Client: The target is DOPA 4,5-dioxygenase from Dimargaritaceae, possibly a single domain of it.

Target sequence: MASATIFPSPIAAYDIHVYFDHTNVDQTQIAQQFHAHIAKTFPNLRLFGLCRGPVGPHVTGMFQGIIGTPEEFGAVVPWLTLNRRGLSILLHPHTGDDVADHSIYAIWIGDQMPINLDVLRRLRH

Starting minibinder: MSAREREADIEYSYRLFKRMPRLHERIERLKDKYPGSDDPRVKGELRALERELERLERELERLQ

Co-folded model of the target and the binder:
């Protein structure tokens, strides 16, 4: 069987969100260091800078990456399990159902964190 | 700050946040279509998109 080059429908991509306590200077420094480590290890990964406070459904600081292919998924996800420096990571698909993507379809690496699903429900309209 | 104002800020910041992957995708498509291009129109478009991404990042920071 040939290796899959795209995710199965309806998955368009996967997001990762790496959470940190933005009110804690040491944990923010850990998140900055981890962000840099990801960028160096996966220079082609779509990776965005730290948000140092709540954004949308994300109730602490976090930063986002986007995994576009099954090959990227297979390389990045195992690496995250070994290198996350104790930070919690939400791994969720893009299916078109934001609420489900952040809840029933979500995968957590490390401790599960609170997600404000009500924000996502309101934005549907 | 009222609950309504907090909800508006959350929604606004999330709308900004969701635009960032779209801009990044446009940048990557342009780079893929014209790899290593010296064309000033391509370079100008790339810089404009990169500035907009930086602007969104700064705006999100101000909302934190």
């Amino acid at each position: 069987m040939a290796s899959a080059t795209i995710f199965p429908s309806p998955i368009a991509a996967y997001d990762i969100h790496v959470y940190f306590d933005h009110t804690n200077v040491d944990q923010t420094q850990i998140a900055q260091q981890f962000h840099a480590h990801i960028a160096k290890t996966f220079p082609n990964l779509r990776l965005f800078g730290l948000c140092r406070g709540p954004v949308g459904p994300h109730v602490t600081g976090m930063f986002q990456g986007i995994i576009g292919t099954p090959e990227e998924f297979g390389a990045v996800v195992p690496w995250l399990t070994l290198n996350r420096r104790g930070l919690s990571i939400l791994l969720h698909p893009h299916t078109g159902d934001d609420v489900a993507d952040h809840s029933i379809y979500a995968i957590w690496i490390g401790d599960q964190m609170p997600i404000n699903l009500d924000v996502l429900r309101r934005l549907r309209h | 700050m009222s609950a309504r104002e907090r909800e508006a800020d959350i929604e606004y910041s999330y709308r900004l946040f969701k635009r960032m992957p779209r801009l990044h995708e446009r940048i990557e498509r342009l780079k893929d279509k014209y790899p290593g291009s010296d064309d000033p129109r391509v370079k100008g478009e790339l810089r404009a998109l990169e500035r907009e991404l930086e602007r969104l990042e700064r705006e999100l920071e101000r909302l934190q």

Consultant: Every structure and binding effect here is computed, not measured.

Client: In the binder's first helix, P21 rests against target F48 and I66. Is P21V predicted to be enhancing, neutral or detrimental for affinity?

Consultant: Neutral. Valine keeps F48 but loses I66, and binder E25 picks up a salt bridge to target R46. One small nonpolar residue seems about as useful as the other, so the starting design remains the template.

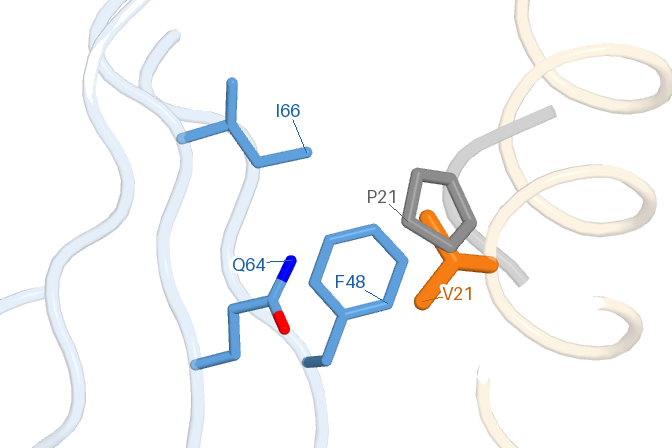
P21V beside target F48, Q64 and I66, with the old side chain gray, the new one orange and target residues blue. Each close-up shows one of several predicted models, with close polar atoms joined by dashes; the text goes by what most predictions agree on, which may be fewer bonds.

Client: Binder Y14 lies against target G56, P57, L120 and L123, while R15 grazes L123. Would the Y14N, R15K mutant outcompete the template?

Consultant: No, it is predicted to lose, and it has no reliable bound position. Removing an aromatic ring from a nonpolar patch is the likelier cause, though the replacements come together.

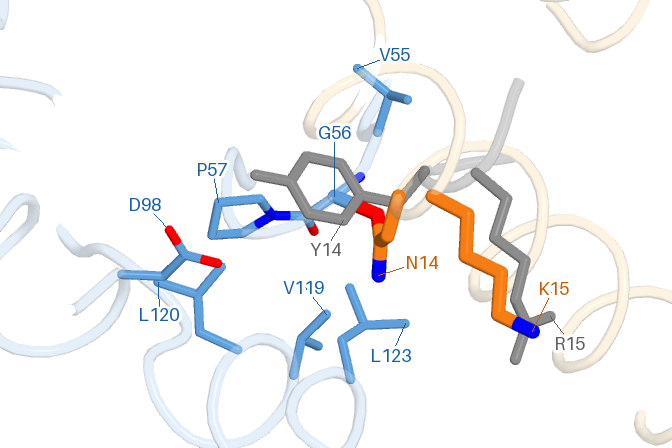
Y14N and R15K with target V55, G56, P57, D98, V119, L120 and L123.

Client: Binder E25 has no steady partner on the target. Is E25F favourable or unfavourable for binding?

Consultant: Strongly favourable, by prediction. The ring settles against target A13, I66 and H94, and binder H24 gains a hydrogen bond to target R46. Phenylalanine probably buries a largely nonpolar surface that a charged glutamate cannot use. This mutant becomes the template.

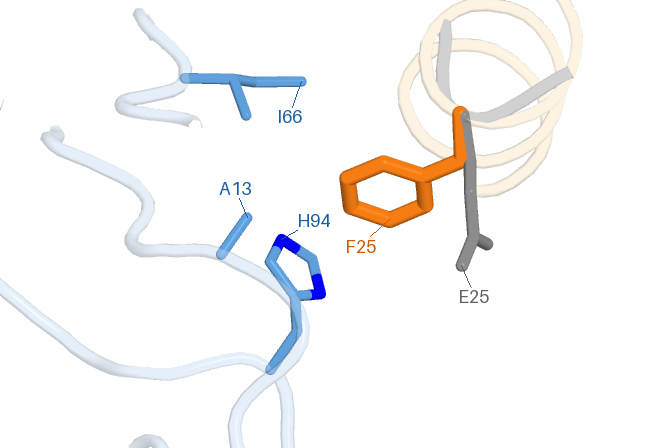
E25F with target A13, I66 and H94, the earlier binder laid onto the new pose.

Client: Besides that hydrogen bond, binder H24 leans on target R46 and I66. How would you classify H24S?

Consultant: Severely detrimental to predicted affinity. Serine touches only target F48, and neighbouring F25 loses target A13. It appears too short to reproduce histidine's combination of packing and hydrogen bonding.

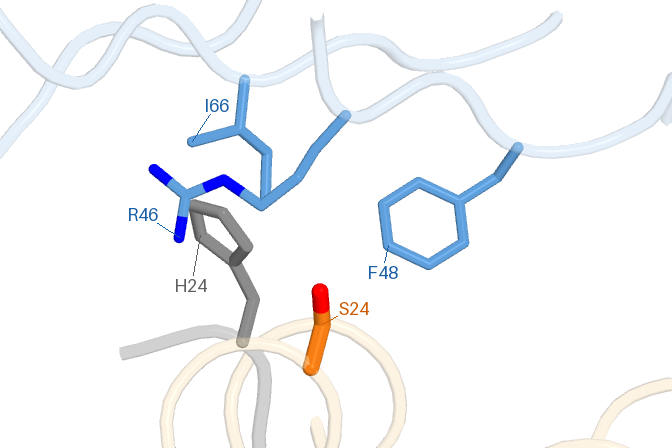
H24S with target R46, F48 and I66.

Client: Binder Y14 covers target V55, G56, P57, L120 and L123, and binder F17 meets target H17, V55, H58, M62 and Q64. Would Y14W with F17L beat the template?

Consultant: Yes, it is predicted to, and both carry forward. Tryptophan keeps P57 and both leucines while reaching target D98 and V119; L17 retains only V55. Binder I10 and S13 also gain contacts. The broader ring may fit better beside a smaller neighbour, but neither replacement can take sole credit.

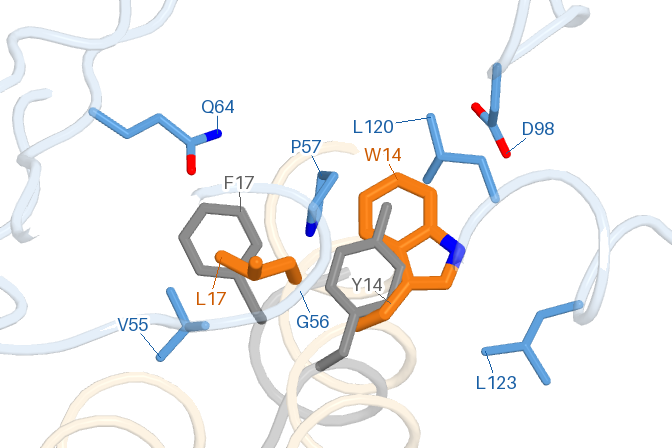
Y14W and F17L with target V55, G56, P57, Q64, D98, L120 and L123.

Client: In the second helix, binder E57 touches target F48 and hydrogen-bonds to the G49 backbone. Is E57K favourable?

Consultant: Unfavourable in the prediction. Lysine merely brushes G49. Its amine cannot accept a hydrogen bond as glutamate does, which may explain the loss.

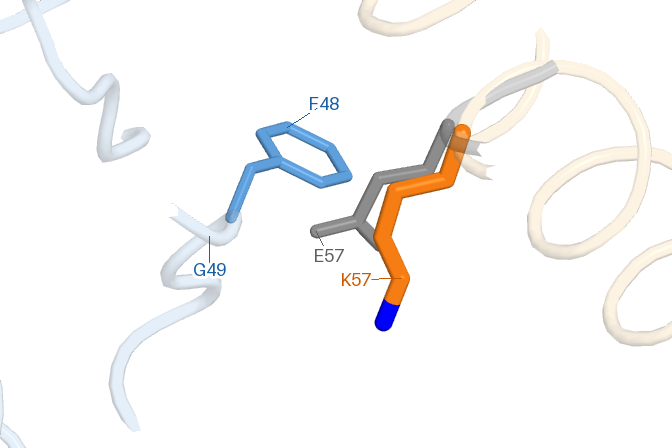
E57K with target F48 and G49.

Client: Next are R6V, S13I, R15H and M20G. Binder R6 has no steady contact and R15 skims target L123. S13 touches target V55 and bonds to the G56 backbone, while M20 rests on target F48. Enhancing, neutral or detrimental?

Consultant: Heavily detrimental to predicted binding, with no dependable placement. Isoleucine could crowd the V55 loop, and glycine removes packing and tends to loosen helices, but the cause cannot be isolated.

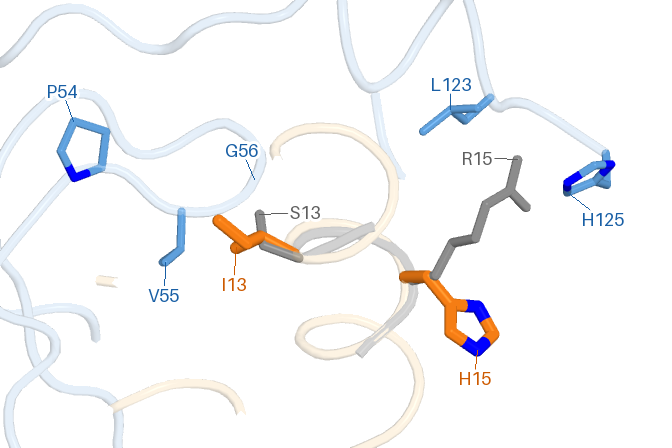
S13I and R15H with target P54, V55, G56, L123 and H125, the mutant laid onto the template's pose.

Client: Binder I10 contacts target G56 and V119, and E11 pairs with R122 and touches L123. Binder M20 and L53 meet target F48, with L53 also against R46. Would I10K, E11Y, M20R and L53A together outcompete the template?

Consultant: No, they are expected to lose badly. Y11 hydrogen-bonds to target R122 and R20 to target Q64, but K10 keeps only V119 and A53 loses its contacts. Binder F25 also leaves target H94. New hydrogen bonds apparently fail to repay the lost packing.

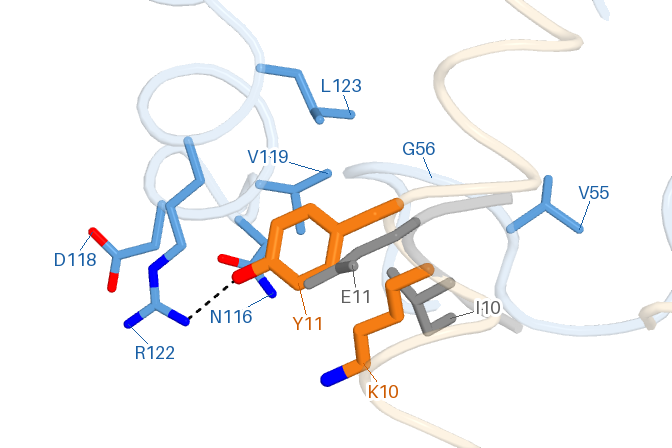
E11Y and I10K with target V55, G56, N116, D118, V119, R122 and L123.

Client: Binder H24 still bonds to target R46 and touches I66. Would H24E be favourable?

Consultant: Strongly unfavourable, as modelled. Glutamate touches R46 without forming a salt bridge, and loses the hydrogen bond and I66. Binder F25 loses target H94, and E50 its salt bridge to R46. As with serine, the ring's fit seems to be missed, and an opposite charge is no substitute.

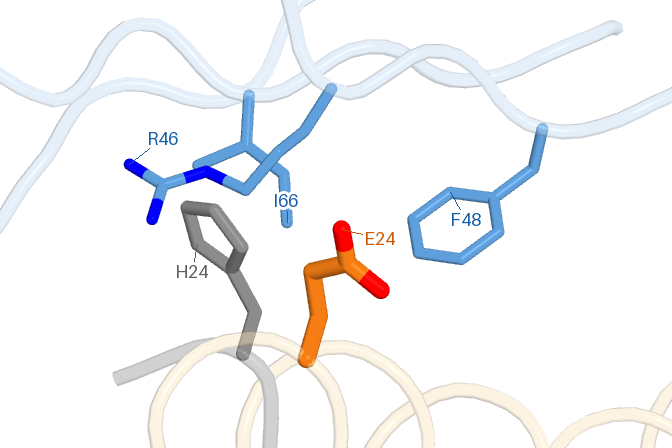
H24E with target R46, F48 and I66.

Client: How do you classify Y12E, P21T, E57Q and L60I together? Binder Y12 has no steady contact, P21 touches target I66 and H94, E57 engages F48 and the G49 backbone, and L60 meets C51 and V55.

Consultant: Enhancing, by prediction, and all join the template. T21 keeps I66 and hydrogen-bonds to target Q64. Q57 bonds to the backbone of both G49 and L50, plausibly because an amide can donate as well as accept. E12 stays unengaged and I60 only grazes C51, while binder I10 gains a backbone hydrogen bond to target G56. The added bonds may explain the gain, though no replacement is isolated.

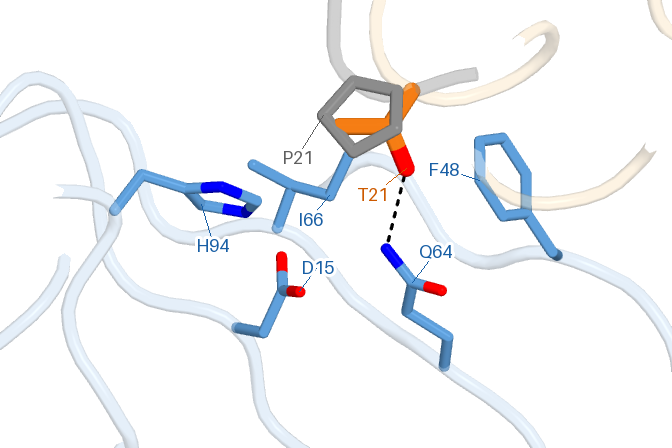
P21T with target D15, F48, Q64, I66 and H94.

Client: Binder F25 sits against target A13 and H94, and I27 barely reaches R46. Would F25Y with I27M win against the template?

Consultant: Plausibly not; they look evenly matched in the prediction. Tyrosine keeps the packing and adds a hydrogen bond to H94, while M27 stays peripheral. The ring is probably what counts. The template is unchanged.

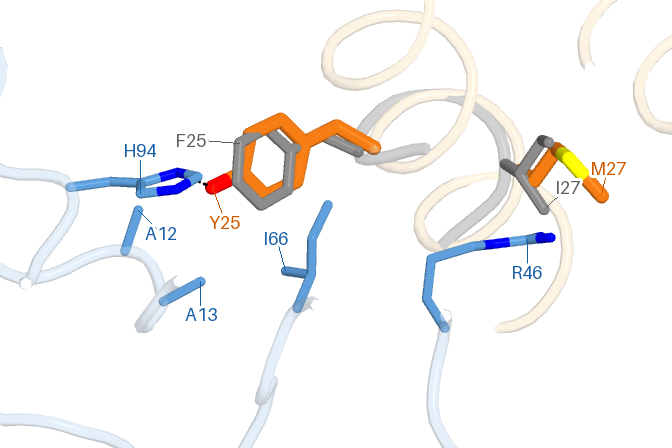
F25Y and I27M with target A12, A13, R46, I66 and H94.

Client: Binder I10 lies along target P54, V55 and G56, S13 touches V55, E50 pairs with R46, and E61 skims L50. Are I10H, S13G, E50Q and E61L favourable together?

Consultant: Very unfavourable for predicted binding. H10 keeps P54 and the backbone bond but loses the other packing, G13 scarcely touches the loop, and Q50 gives up the salt bridge. L61 gains target C51, apparently too little to offset those losses.

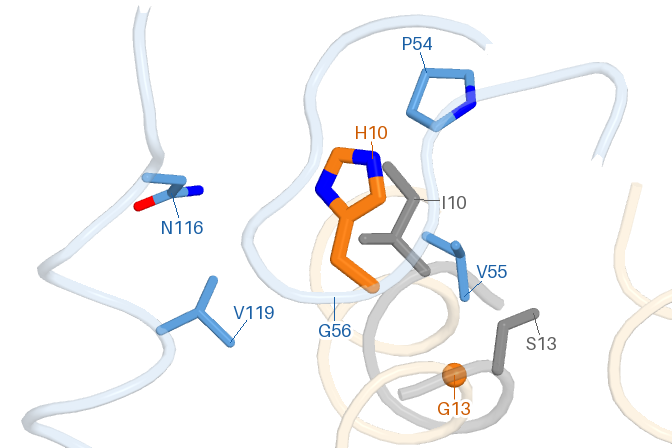
I10H and S13G with target P54, V55, G56, N116 and V119.

Client: How would you classify F25Y with E61G, again replacing the ring on target A13 and H94, and the glutamate near L50?

Consultant: Neutral for predicted affinity, so neither is kept. Y25 again bonds to H94 and also touches target A12. G61 has no steady contact, and binder Q57 loses its bond to L50. Small effects may cancel, but the hydroxyl again brings no evident advantage.

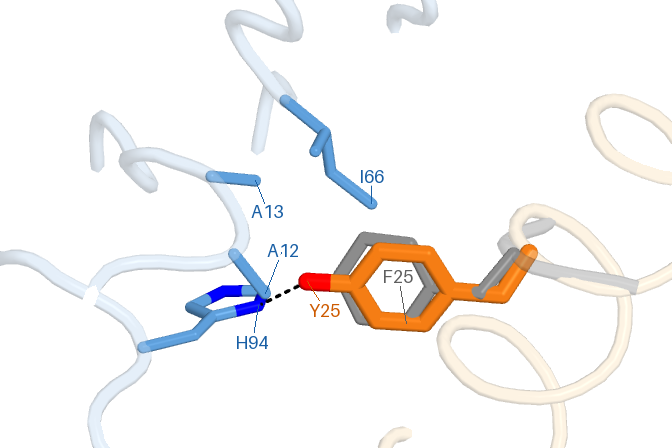
F25Y with target A12, A13, I66 and H94.

Client: Binder I10 and S13 both rest on the target loop around V55. Would the I10A, S13D mutant outcompete the template?

Consultant: No, it is predicted to fall far behind, without a trustworthy binding arrangement. Alanine offers less nonpolar surface and aspartate brings charge near a valine; either could be responsible.

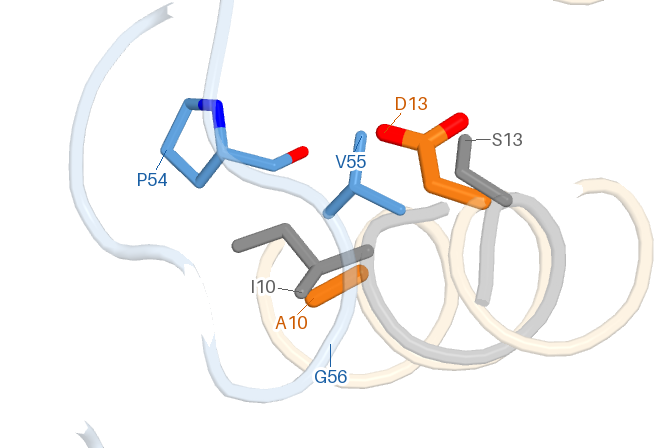
I10A and S13D with target P54, V55 and G56, the mutant laid onto the template's pose.

Client: Consider R6E, W14R, T21V and H24S. Binder R6 is unengaged, and W14 spans target V55 to P57, L120 and L123. T21 and H24 share target I66 and bond to Q64 and R46, respectively. Favourable or unfavourable?

Consultant: Markedly unfavourable in the prediction. E6 stays unengaged, R14 keeps the leucines but loses V55 and P57, and V21 and S24 lack those hydrogen bonds. H24S alone was already very costly, so the others' share is uncertain.

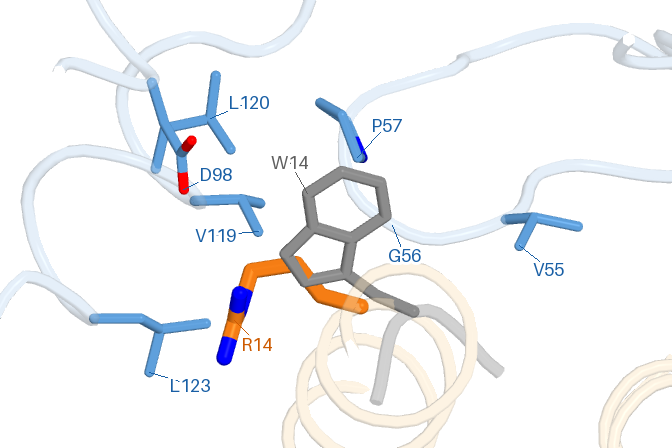
W14R with target V55, G56, P57, D98, V119, L120 and L123.

Client: Binder E11 forms a salt bridge with target R122 and touches L123. Is E11S enhancing, neutral or detrimental?

Consultant: Predicted neutral, and not adopted. Serine loses both contacts. Perhaps water competes for that salt bridge, or binder E7, which also pairs with R122, is enough.

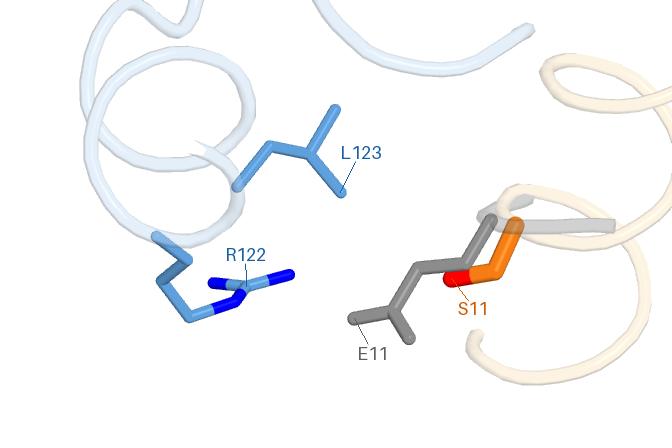
E11S with target R122 and L123.

Client: Would E7D with W14H beat the template? They replace that other partner of target R122 and the ring between the V55 loop and the leucines.

Consultant: No, the mutant is expected to bind less well. The shorter D7 loses the salt bridge. H14 keeps much of the patch but leaves V55, and binder I10 loses its backbone bond to target G56. Either shorter reach or a smaller, more polar ring could be to blame.

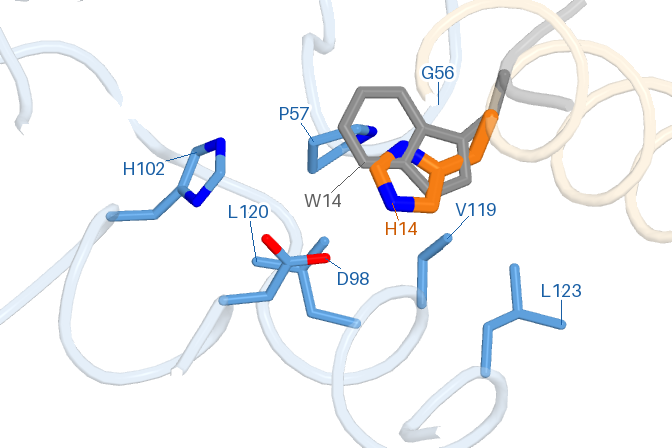
W14H with target G56, P57, D98, H102, V119, L120 and L123.

Client: Back at binder E11, against target R122 and L123, is E11V favourable or unfavourable?

Consultant: Neither; predicted binding is similar, and the template stays. Valine keeps L123 without the salt bridge, further suggesting that this charge is dispensable.

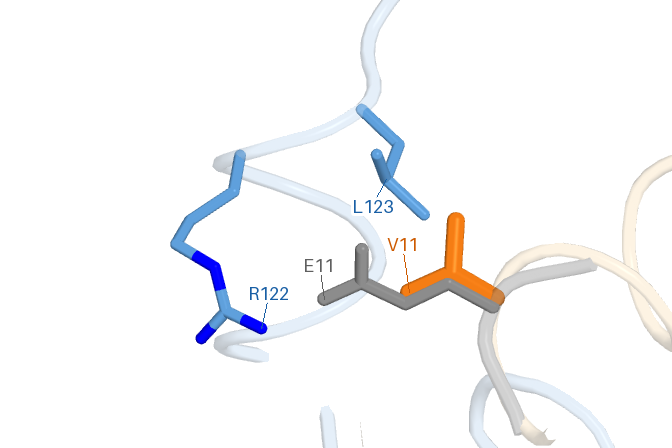
E11V with target R122 and L123.

Client: Classify E7S, I10K, L17Y and E50D. Binder E7 and E50 pair with target R122 and R46, I10 lines P54 to G56, and L17 touches F48, V55 and Q64.

Consultant: Strongly detrimental, as predicted. Y17 adds target C51, M62 and a hydrogen bond to Q64, but S7 and K10 disengage and D50 barely reaches R46. Losing both salt bridges and the loop packing probably outweighs any local gain.

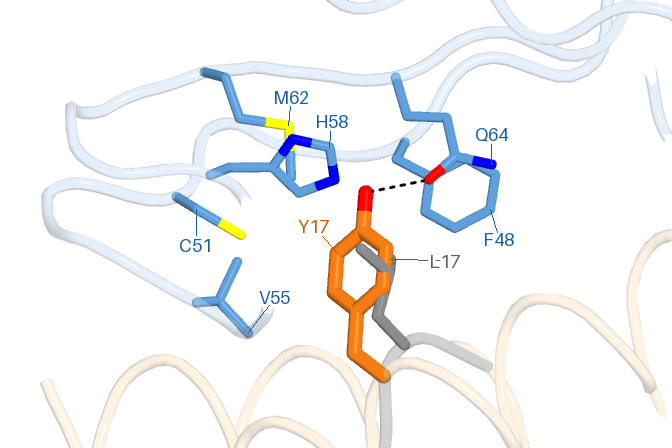
L17Y with target F48, C51, V55, H58, M62 and Q64.

Client: Which design comes out best?

Consultant: The template carrying Y12E, Y14W, F17L, P21T, E25F, E57Q and L60I. It is predicted to bind far better than the start, with a confidently modelled interface.

Its sequence: MSAREREADIEESWRLLKRMTRLHFRIERLKDKYPGSDDPRVKGELRALERELERLQREIERLQ

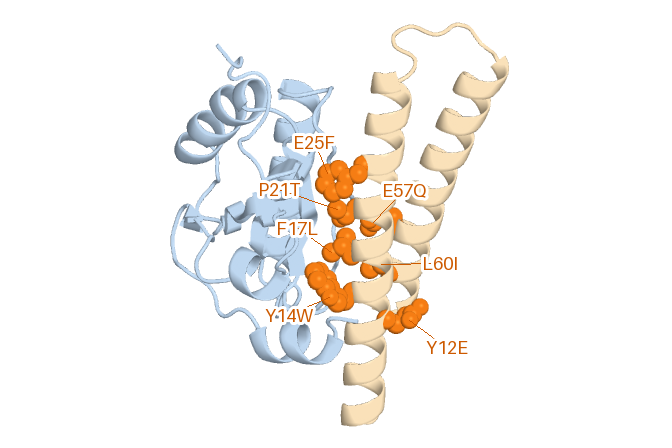
The final complex, target pale blue and binder pale orange, with side chains that differ from the start as orange spheres.

Client: What does this target want from a binder?

Consultant: The predictions most clearly favor an aromatic ring at binder position 25, against target A13 and H94, beside histidine at 24, engaging R46 and I66. On evidence from combined replacements, they also favor a large aromatic at 14 between target P57, L120 and L123, with isoleucine at 10, serine at 13 and leucine at 17 around V55.

The favored design covers target F48 with nonpolar M20 and L53, and offers hydrogen bonds from T21 to target Q64 and from Q57 to the G49 and L50 backbone. Its glutamates at 7 and 50 reach the target's arginines, whereas position 11 tolerates serine or valine.

The predictions argue against serine or glutamate at 24 and lysine at 57 and, less directly, against shrinking or charging the side chains at 10 and 14. Extra hydrogen bonds seem a poor trade for lost packing.